# Fitting a helical minibinder to an AprI/Inh inhibitor

The surface to be covered is a patch of beta strands bordered by loops and short helices. It belongs to our target, an AprI/Inh family metalloprotease inhibitor from Alphaproteobacteria.

Target sequence: MKRLVLAFLAIATPAMAADKLAPPSKVQTMWGDVAVMNAKDEDPCSVTLFDDKVPGGYRITQYDGCDKAYPVMAKVKAWRVYTDGQMSFADSKGKDLIRFKGKEYHYFAIKKVDGIAKIYSAQEVAE

The starting binder, with 65 residues: DLFLIALWVLIKRAKQDLKEDLSDEQIERIIKRLEKILEKIKNDEEYKEAYKQFQKILEKFKKKQ

Predicted structure:
């Protein structure tokens, strides 16, 4: 007497729509010099966001102390913007390492990584 | 104070730009930007140190012309 065990493993792999990248002009207010900050606005480190293409997105340069303050920044090789207006810092393969939402000069980490809570554009001061 | 943080970011960038081999057009754009920043913060006691730093940097760029 054998029981037929029909195990239907319906693993519904979520069909994730690929996030669509937008041109850097979507976040023009974030071009140039940007502070990377924790939730208390302490340990400012700075990056520069450029609009030239590099592997993984657009060119980002970092100044001394970013990777010491925030270890994930050692892996950051590019920045990007998505059609929904969110920004990310990514590795050279385009994998998001941290993602931000916001508007104009002020973007906030959706999920903190290494204590990074905000990015703030110095453009607000400069013009 | 986010404004002060932004000033520090811009000072750090301007010091790095002094080390770069820049075209005359790039230098002129930097000078104009520094002059705008100096005008915004002049006579503000809270930003007096930043003002001094920007002024020293501006003088160095003008010598590169």
């Amino acid at each position: 007497m054998k029981r037929l065990v029909l195990a239907f493993l319906a693993i519904a792999t979520p069909a994730m729509a690929a996030d669509k990248l937008a041109p850097p002009s979507k976040v023009q207010t974030m071009w140039g010099d940007v502070a990377v900050m924790n939730a208390k606005d302490e340990d400012p480190c700075s990056v520069t966001l450029f609009d030239d293409k590099v592997p993984g997105g657009y060119r980002i340069t970092q100044y001394d102390g970013c990777d010491k303050a925030y270890p994930v920044m050692a892996k950051v090789k590019a920045w990007r913007v998505y059609t929904d207006g969110q920004m990310s810092f990514a590795d050279s393969k385009g994998k998001d390492l941290i993602r931000f939402k916001g508007k104009e000069y002020h973007y906030f980490a959706i999920k903190k990584v290494d204590g990074i809570a905000k990015i703030y554009s110095a453009q607000e001061v400069a013009e | 104070d986010l404004f002060l943080i932004a000033l520090w970011v811009l000072i750090k960038r301007a010091k790095q730009d002094l080390k770069e081999d820049l075209s005359d057009e790039q230098i002129e754009r930097i000078i104009k930007r520094l002059e705008k920043i100096l005008e915004k913060i002049k006579n503000d006691e809270e930003y007096k140190e930043a003002y001094k730093q920007f002024q020293k940097i501006l003088e160095k760029f003008k010598k590169k012309q």

All structures and outcomes here come from computer prediction, and real binding may differ. Each variant is made from the best design so far, the incumbent, and compared with it. Edits always refer to the binder, and the target's residues are identified as such.

## The first helix and its neighbors

The starting design has no reliable placement on the target, so its residues have no known partners. We begin with A6E and R13Q in helix 1 and K40Y in helix 2. This variant is predicted to be neither appreciably stronger nor weaker. It also lacks a settled position, and the incumbent stays.

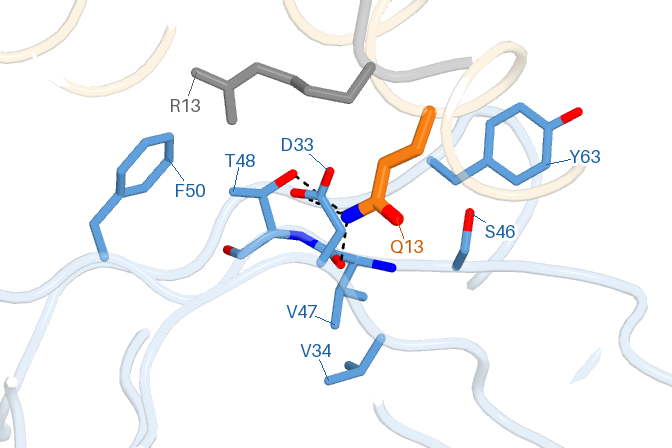
R13Q near target Asp33, Ser46 and Thr48, with the old side chain gray, the new one orange and target residues blue. The close-ups each come from a single predicted structure, whose polar contacts are dashed; a bond that most other predictions lack is treated as absent in the text.

L2M, I5L and L10A vary the hydrophobic residues of helix 1, alongside K40Y. The variant is a weaker predicted binder. Without a dependable interface, contacts cannot explain why.

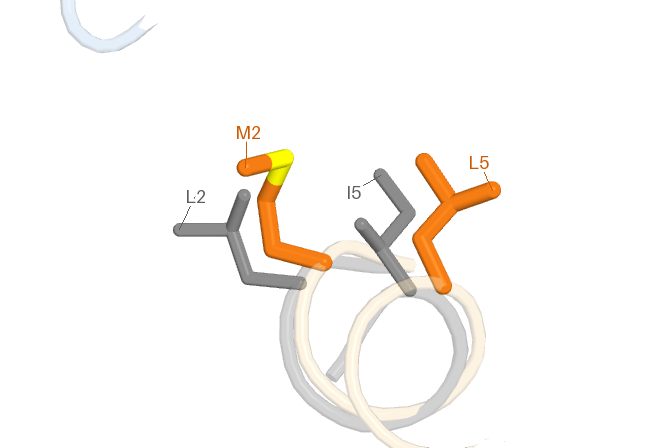
L2M and I5L, with the old binder superposed on the new pose and no target residue near enough to draw.

Next, I5V, L7I and R13Y alter helix 1, and R33I alters helix 2. Taken as a whole, this variant is expected to bind less tightly. Its placement remains uncertain, though the added beta-branched side chains may suit helices poorly.

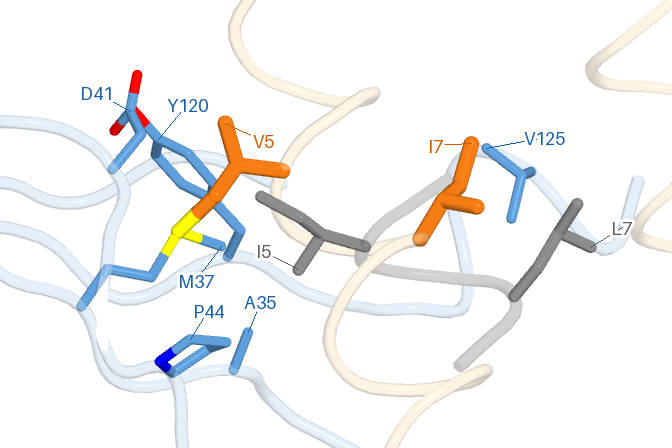
I5V and L7I with target Met37, Tyr120 and Val125.

L7M, V9Y, L10P and K12D all fall within helix 1. Computationally, this binder compares unfavorably with the incumbent. It too has no clear position, and a mid-helix proline, lacking a backbone NH, could disrupt the fold.

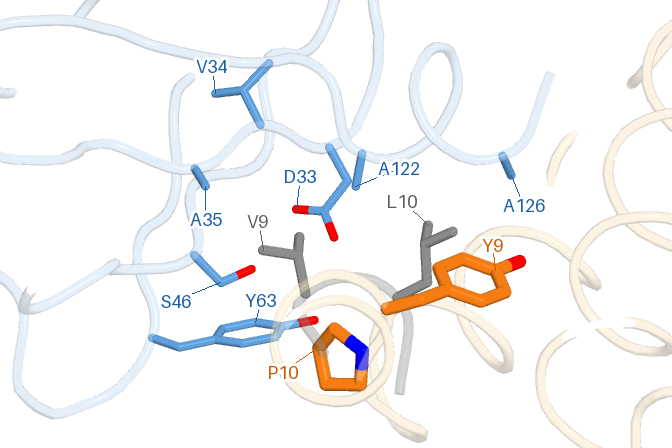
V9Y and L10P with target Asp33, Val34 and Ala122.

Q16Y, R33K and K52L change one residue in each helix, none with an established contact. Under these edits, predicted binding is far better, and all three pass into a new incumbent. A defined interface appears: binder Tyr16 rests against target Thr61 and Tyr63, and binder Lys33 forms a salt bridge with target Asp33. Binder Leu52 makes no lasting contact. The ring and the charge pair plausibly help anchor the binder, but their contributions cannot be separated.

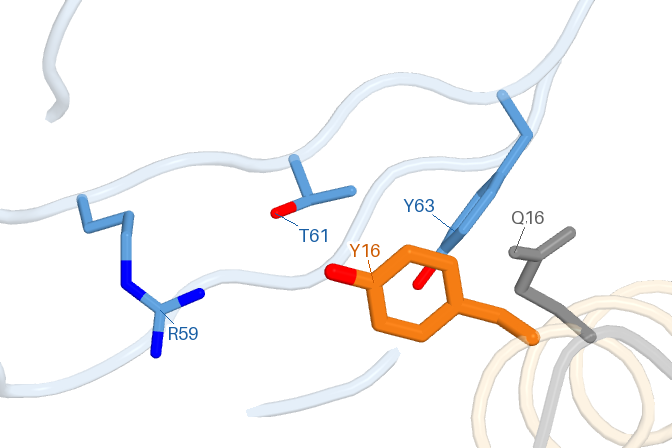
Q16Y with target Arg59, Thr61 and Tyr63.

## Along the target's last helix

A6Y, L10I and K40V come next. Binder Ala6 lies against target Ala122 and Val125, binder Leu10 against target Asp33 and Ala122, and binder Lys40 hydrogen-bonds to the target backbone at Val125 and Glu127. The variant is predicted to be much the weaker binder. Its placement becomes unreliable, perhaps because tyrosine crowds the alanine's site and valine cannot supply lysine's hydrogen bonds.

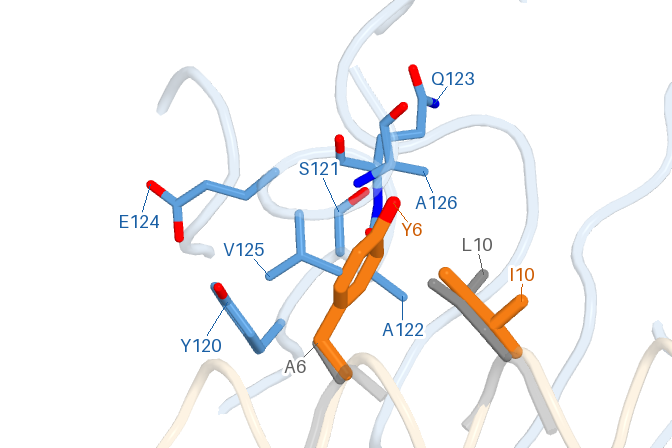
A6Y and L10I, superposed on the earlier pose, with target Ala122, Val125 and Ala126.

L2P, K12E and K40R replace a leucine touching target Met37 and Tyr120, a lysine touching target Ser46, and the backbone-binding lysine. This variant is a far weaker predicted binder. No dependable interface survives to show which edit matters.

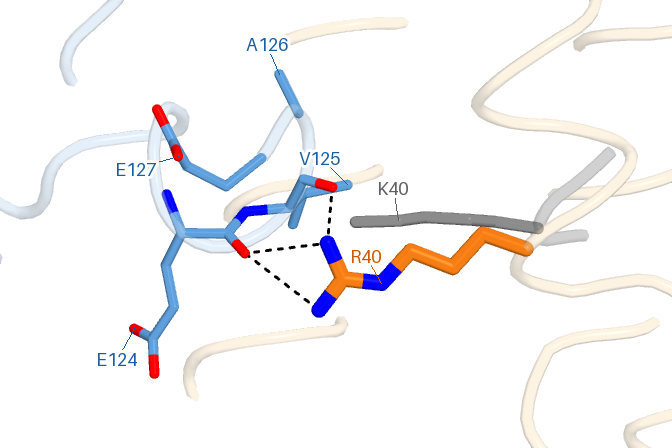
K40R with target Glu124 through Glu127.

L2H and K12N revisit two of those positions, while K33V replaces the partner of target Asp33. Together they are expected to loosen binding greatly. Binder His2 touches target His106 and Tyr120, and binder Asn12 hydrogen-bonds to target Ser46, but binder Val33 has no steady partner. The missing salt bridge may contribute.

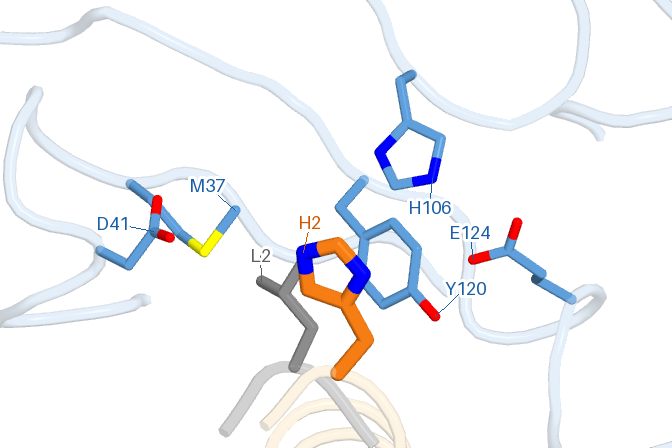
L2H with target Met37, His106 and Tyr120.

L4G, I11F and K63A change residues with no consistent target contact. Computationally, this binder compares favorably and becomes the incumbent, keeping all three edits. The new residues also stay off the target, yet binder Leu10 gains packing with target Val125 and Ala126, and binder Lys40 with target Val125. The effect seems indirect, perhaps an adjustment in how the helices sit.

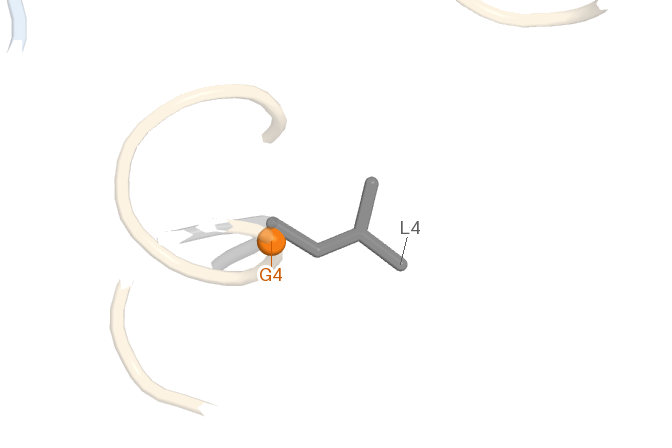
L4G, with no target residue near enough to draw.

Now consider I5P, L10M and K40F. Binder Ile5 touches target Met37, binder Leu10 covers target Ala122, Val125 and Ala126, and binder Lys40 contacts target Val125 and the Glu127 backbone. Predicted binding is far worse. The placement dissolves, possibly because proline distorts helix 1 and phenylalanine offers no side-chain hydrogen bond.

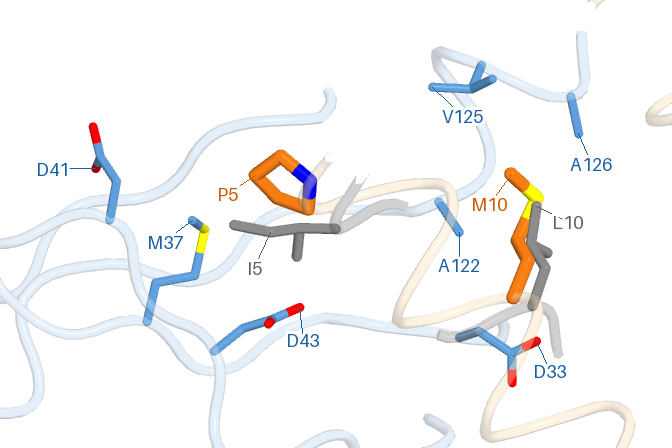
L10M and I5P with target Met37, Ala122 and Val125.

## Around the target's Asp33

A6L, L7I and L10R alter residues facing the target's last helix, with binder Leu7 only grazing target Val125. R13K changes an arginine salt-bridged to target Asp33. The variant is modelled as much the weaker binder, with no reliable position. Extra bulk at 6 and a charge at 10 may both suit this nonpolar patch poorly.

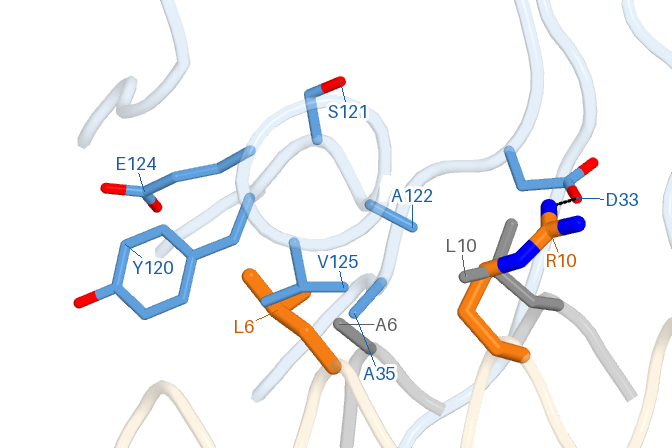
L10R and A6L with target Asp33, Ala122 and Val125.

L10Y, R13H, Y16F and K33E affect the same leucine, both basic partners of target Asp33, and the tyrosine resting on target Tyr63. This variant is a far weaker predicted binder. Its placement is uncertain, but removing positive charges and adding a negative one near an aspartate is a plausible cause.

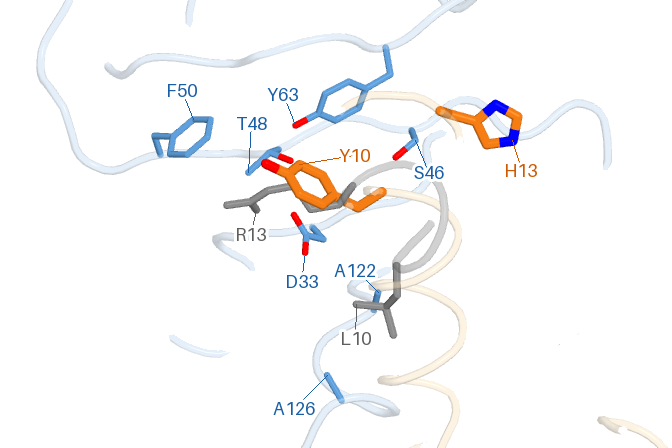
L10Y and R13H, superposed on the earlier pose, with target Asp33, Ser46 and Ala122.

K12E changes the lysine against target Ser46, while L18V, E28N and K36V change residues without steady contacts. Taken together, they are expected to tighten binding, and all four enter the incumbent. The binder shifts: its Val36 meets target Ala126, its Glu12 only brushes target Ser46, and its Arg13 trades the Asp33 salt bridge for packing and a hydrogen bond with target Ser46. Binder Leu10 exchanges target Val125 for Asp33, and binder Leu2 leaves target Met37. The new seating may explain the gain. K12E also appeared in an earlier, much weaker variant, which warns against judging one edit by its group.

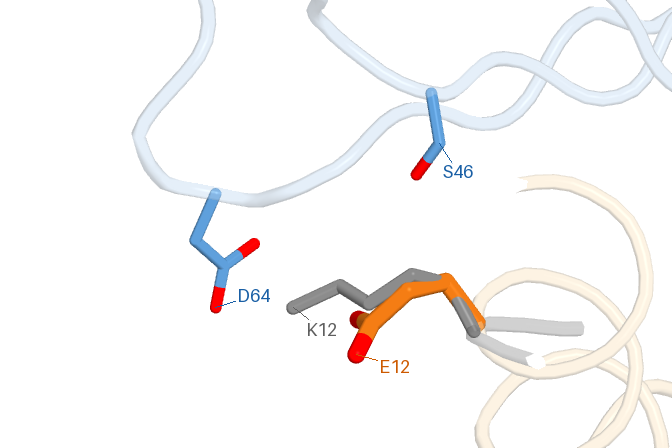
K12E with target Ser46 and Asp64.

## The strands and their edges

R13H, R29K and K40E each replace a hydrogen-bond donor. Binder Arg13 now bonds to target Ser46, Thr48 and Thr61, binder Arg29 to the target backbone at Gln28 and Trp31, and binder Lys40 to that of Val125. Computationally, the variant compares very unfavorably and loses its defined position. Histidine probably lacks the reach of arginine, and glutamate cannot donate to a backbone carbonyl.

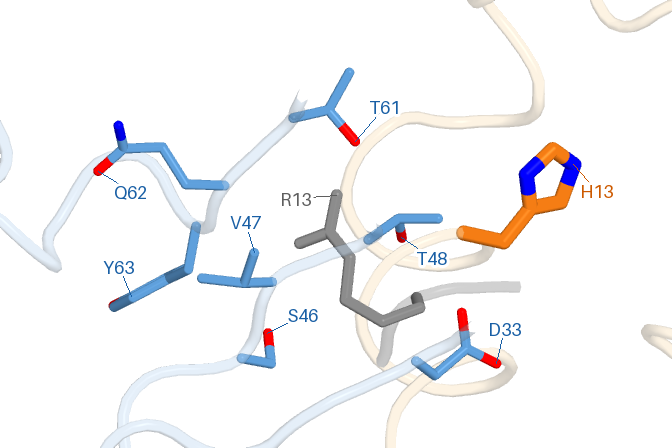
R13H, superposed on the earlier pose, with target Ser46, Thr48 and Thr61.

L2V, A6L and K40V alter contacts with target Tyr120, Ala122 and Val125, while D17L replaces an aspartate hydrogen-bonded to target Thr48 and Thr61. Under these edits, predicted binding is far worse. Binder Val2 keeps target Tyr120 and binder Leu6 reaches it too, but binder Leu17 retains only target Phe50. The hydrogen bonds from binder positions 17 and 40 vanish, as does that from binder Arg13 to target Ser46. Their loss seems to outweigh relieving the like-charge approach of binder Asp17 to target Asp33.

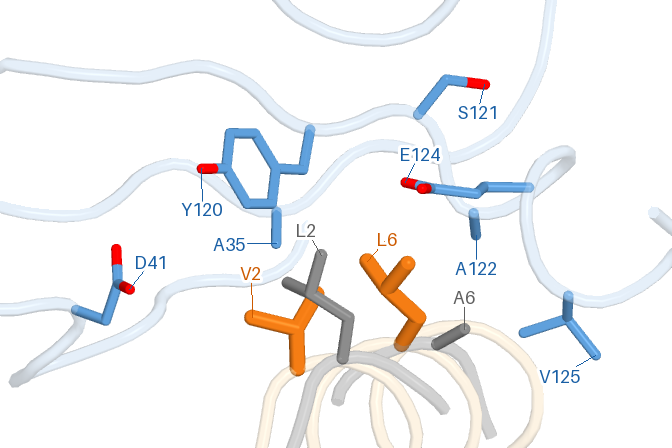
A6L and L2V with target Tyr120, Ala122 and Val125.

A6Y, K33Y and K40R change the alanine against target Ala122 and Val125, the lysine paired with target Asp33, and the lysine bonded to the target's Val125 backbone. The variant is predicted to be much the weaker binder. Binder Tyr6 gains hydrogen bonds to target Ser121 and Glu124, and binder Arg40 keeps its backbone bond. However, the salt bridge disappears, and binder Val9 and Leu10 leave target Ala122. A large residue can apparently add contacts while displacing its neighbors.

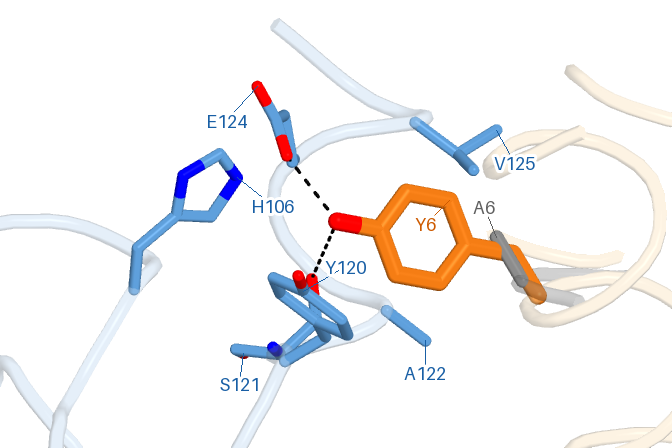
A6Y with target Tyr120, Ser121, Glu124 and Val125.

I5A trims the contact with target Met37, while R29Q and K33Q neutralize the partners of target Trp31 and Asp33. This variant is a far weaker predicted binder, without a trustworthy placement. Glutamine can hydrogen-bond, but it cannot reproduce a salt bridge.

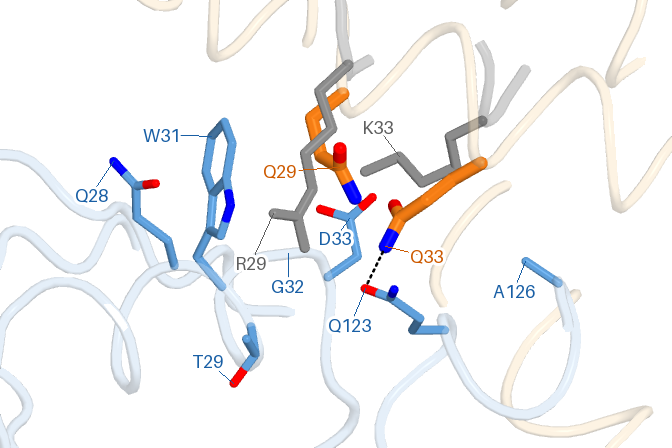
K33Q and R29Q with target Gln28, Trp31 and Asp33.

F3P and E12Q replace residues touching target Val125 and, faintly, Ser46. R13D and E20K reverse the charges of the strand-binding arginine and of a glutamate paired with target Arg59. Together they are expected to loosen binding greatly. The interface becomes undefined, possibly through repulsion from target Asp33 and Arg59.

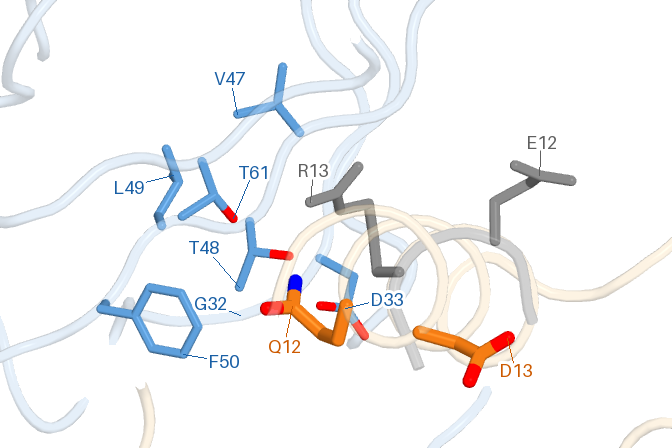
R13D and E12Q, superposed on the earlier pose, with target Asp33, Thr48 and Thr61.

L2M and L10A change leucines against target Tyr120 and against target Asp33 and Ala122, respectively. E20S and K33E replace the salt-bridge partners of target Arg59 and Asp33. Computationally, this binder compares very unfavorably. Binder Met2 keeps its contact, but binder Ala10 merely skims target Asp33 and both salt bridges disappear. These losses probably act together.

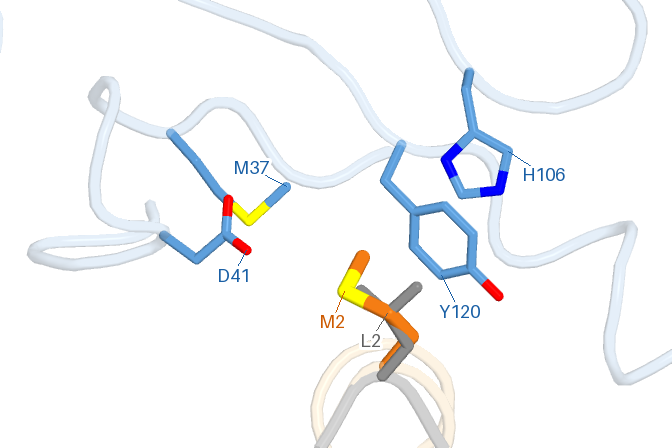
L2M with target Met37, His106 and Tyr120.

## What this surface asks of a binder

The best design is the incumbent last modified by K12E, L18V, E28N and K36V. It also carries Q16Y, R33K, K52L, L4G, I11F and K63A, and is predicted to bind far better than the start, with a confidently modelled interface.

Final sequence: DLFGIALWVLFERAKYDVKEDLSDEQINRIIKKLEVILEKIKNDEEYKEAYLQFQKILEKFKAKQ

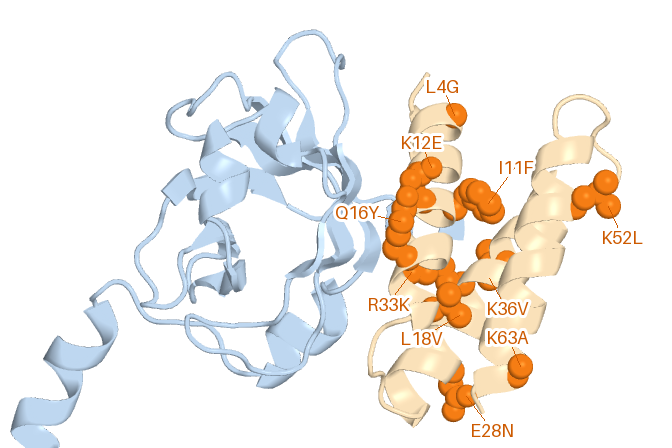
The final complex, with the target pale blue, the binder pale orange and side chains that differ from the start as orange spheres.

The predictions favor a closely fitted nonpolar face on helix 1. Binder Leu2, Phe3 and Ile5 cover target Tyr120, Val125 and Met37, respectively, while the small Ala6 sits with Val9 and Leu10 against target Ala122. Binder Trp8 lies along target Pro44 to Ser46, and in helix 2, Val36 and Ile37 meet target Ala126.

They also favor specific polar partners: binder Arg13 and Asp17 for the target's strand hydroxyls, Glu20 for target Arg59, Gln26 for target Asp51 and Asp52, and Lys33 for target Asp33. Long donors at binder positions 29 and 40 reach the target backbone.

Because edits came in groups, each preference is an inference. The predictions argue against prolines in helix 1, bulk at position 6, replacing Leu10 or Arg13, and giving up the salt bridges at positions 20 and 33.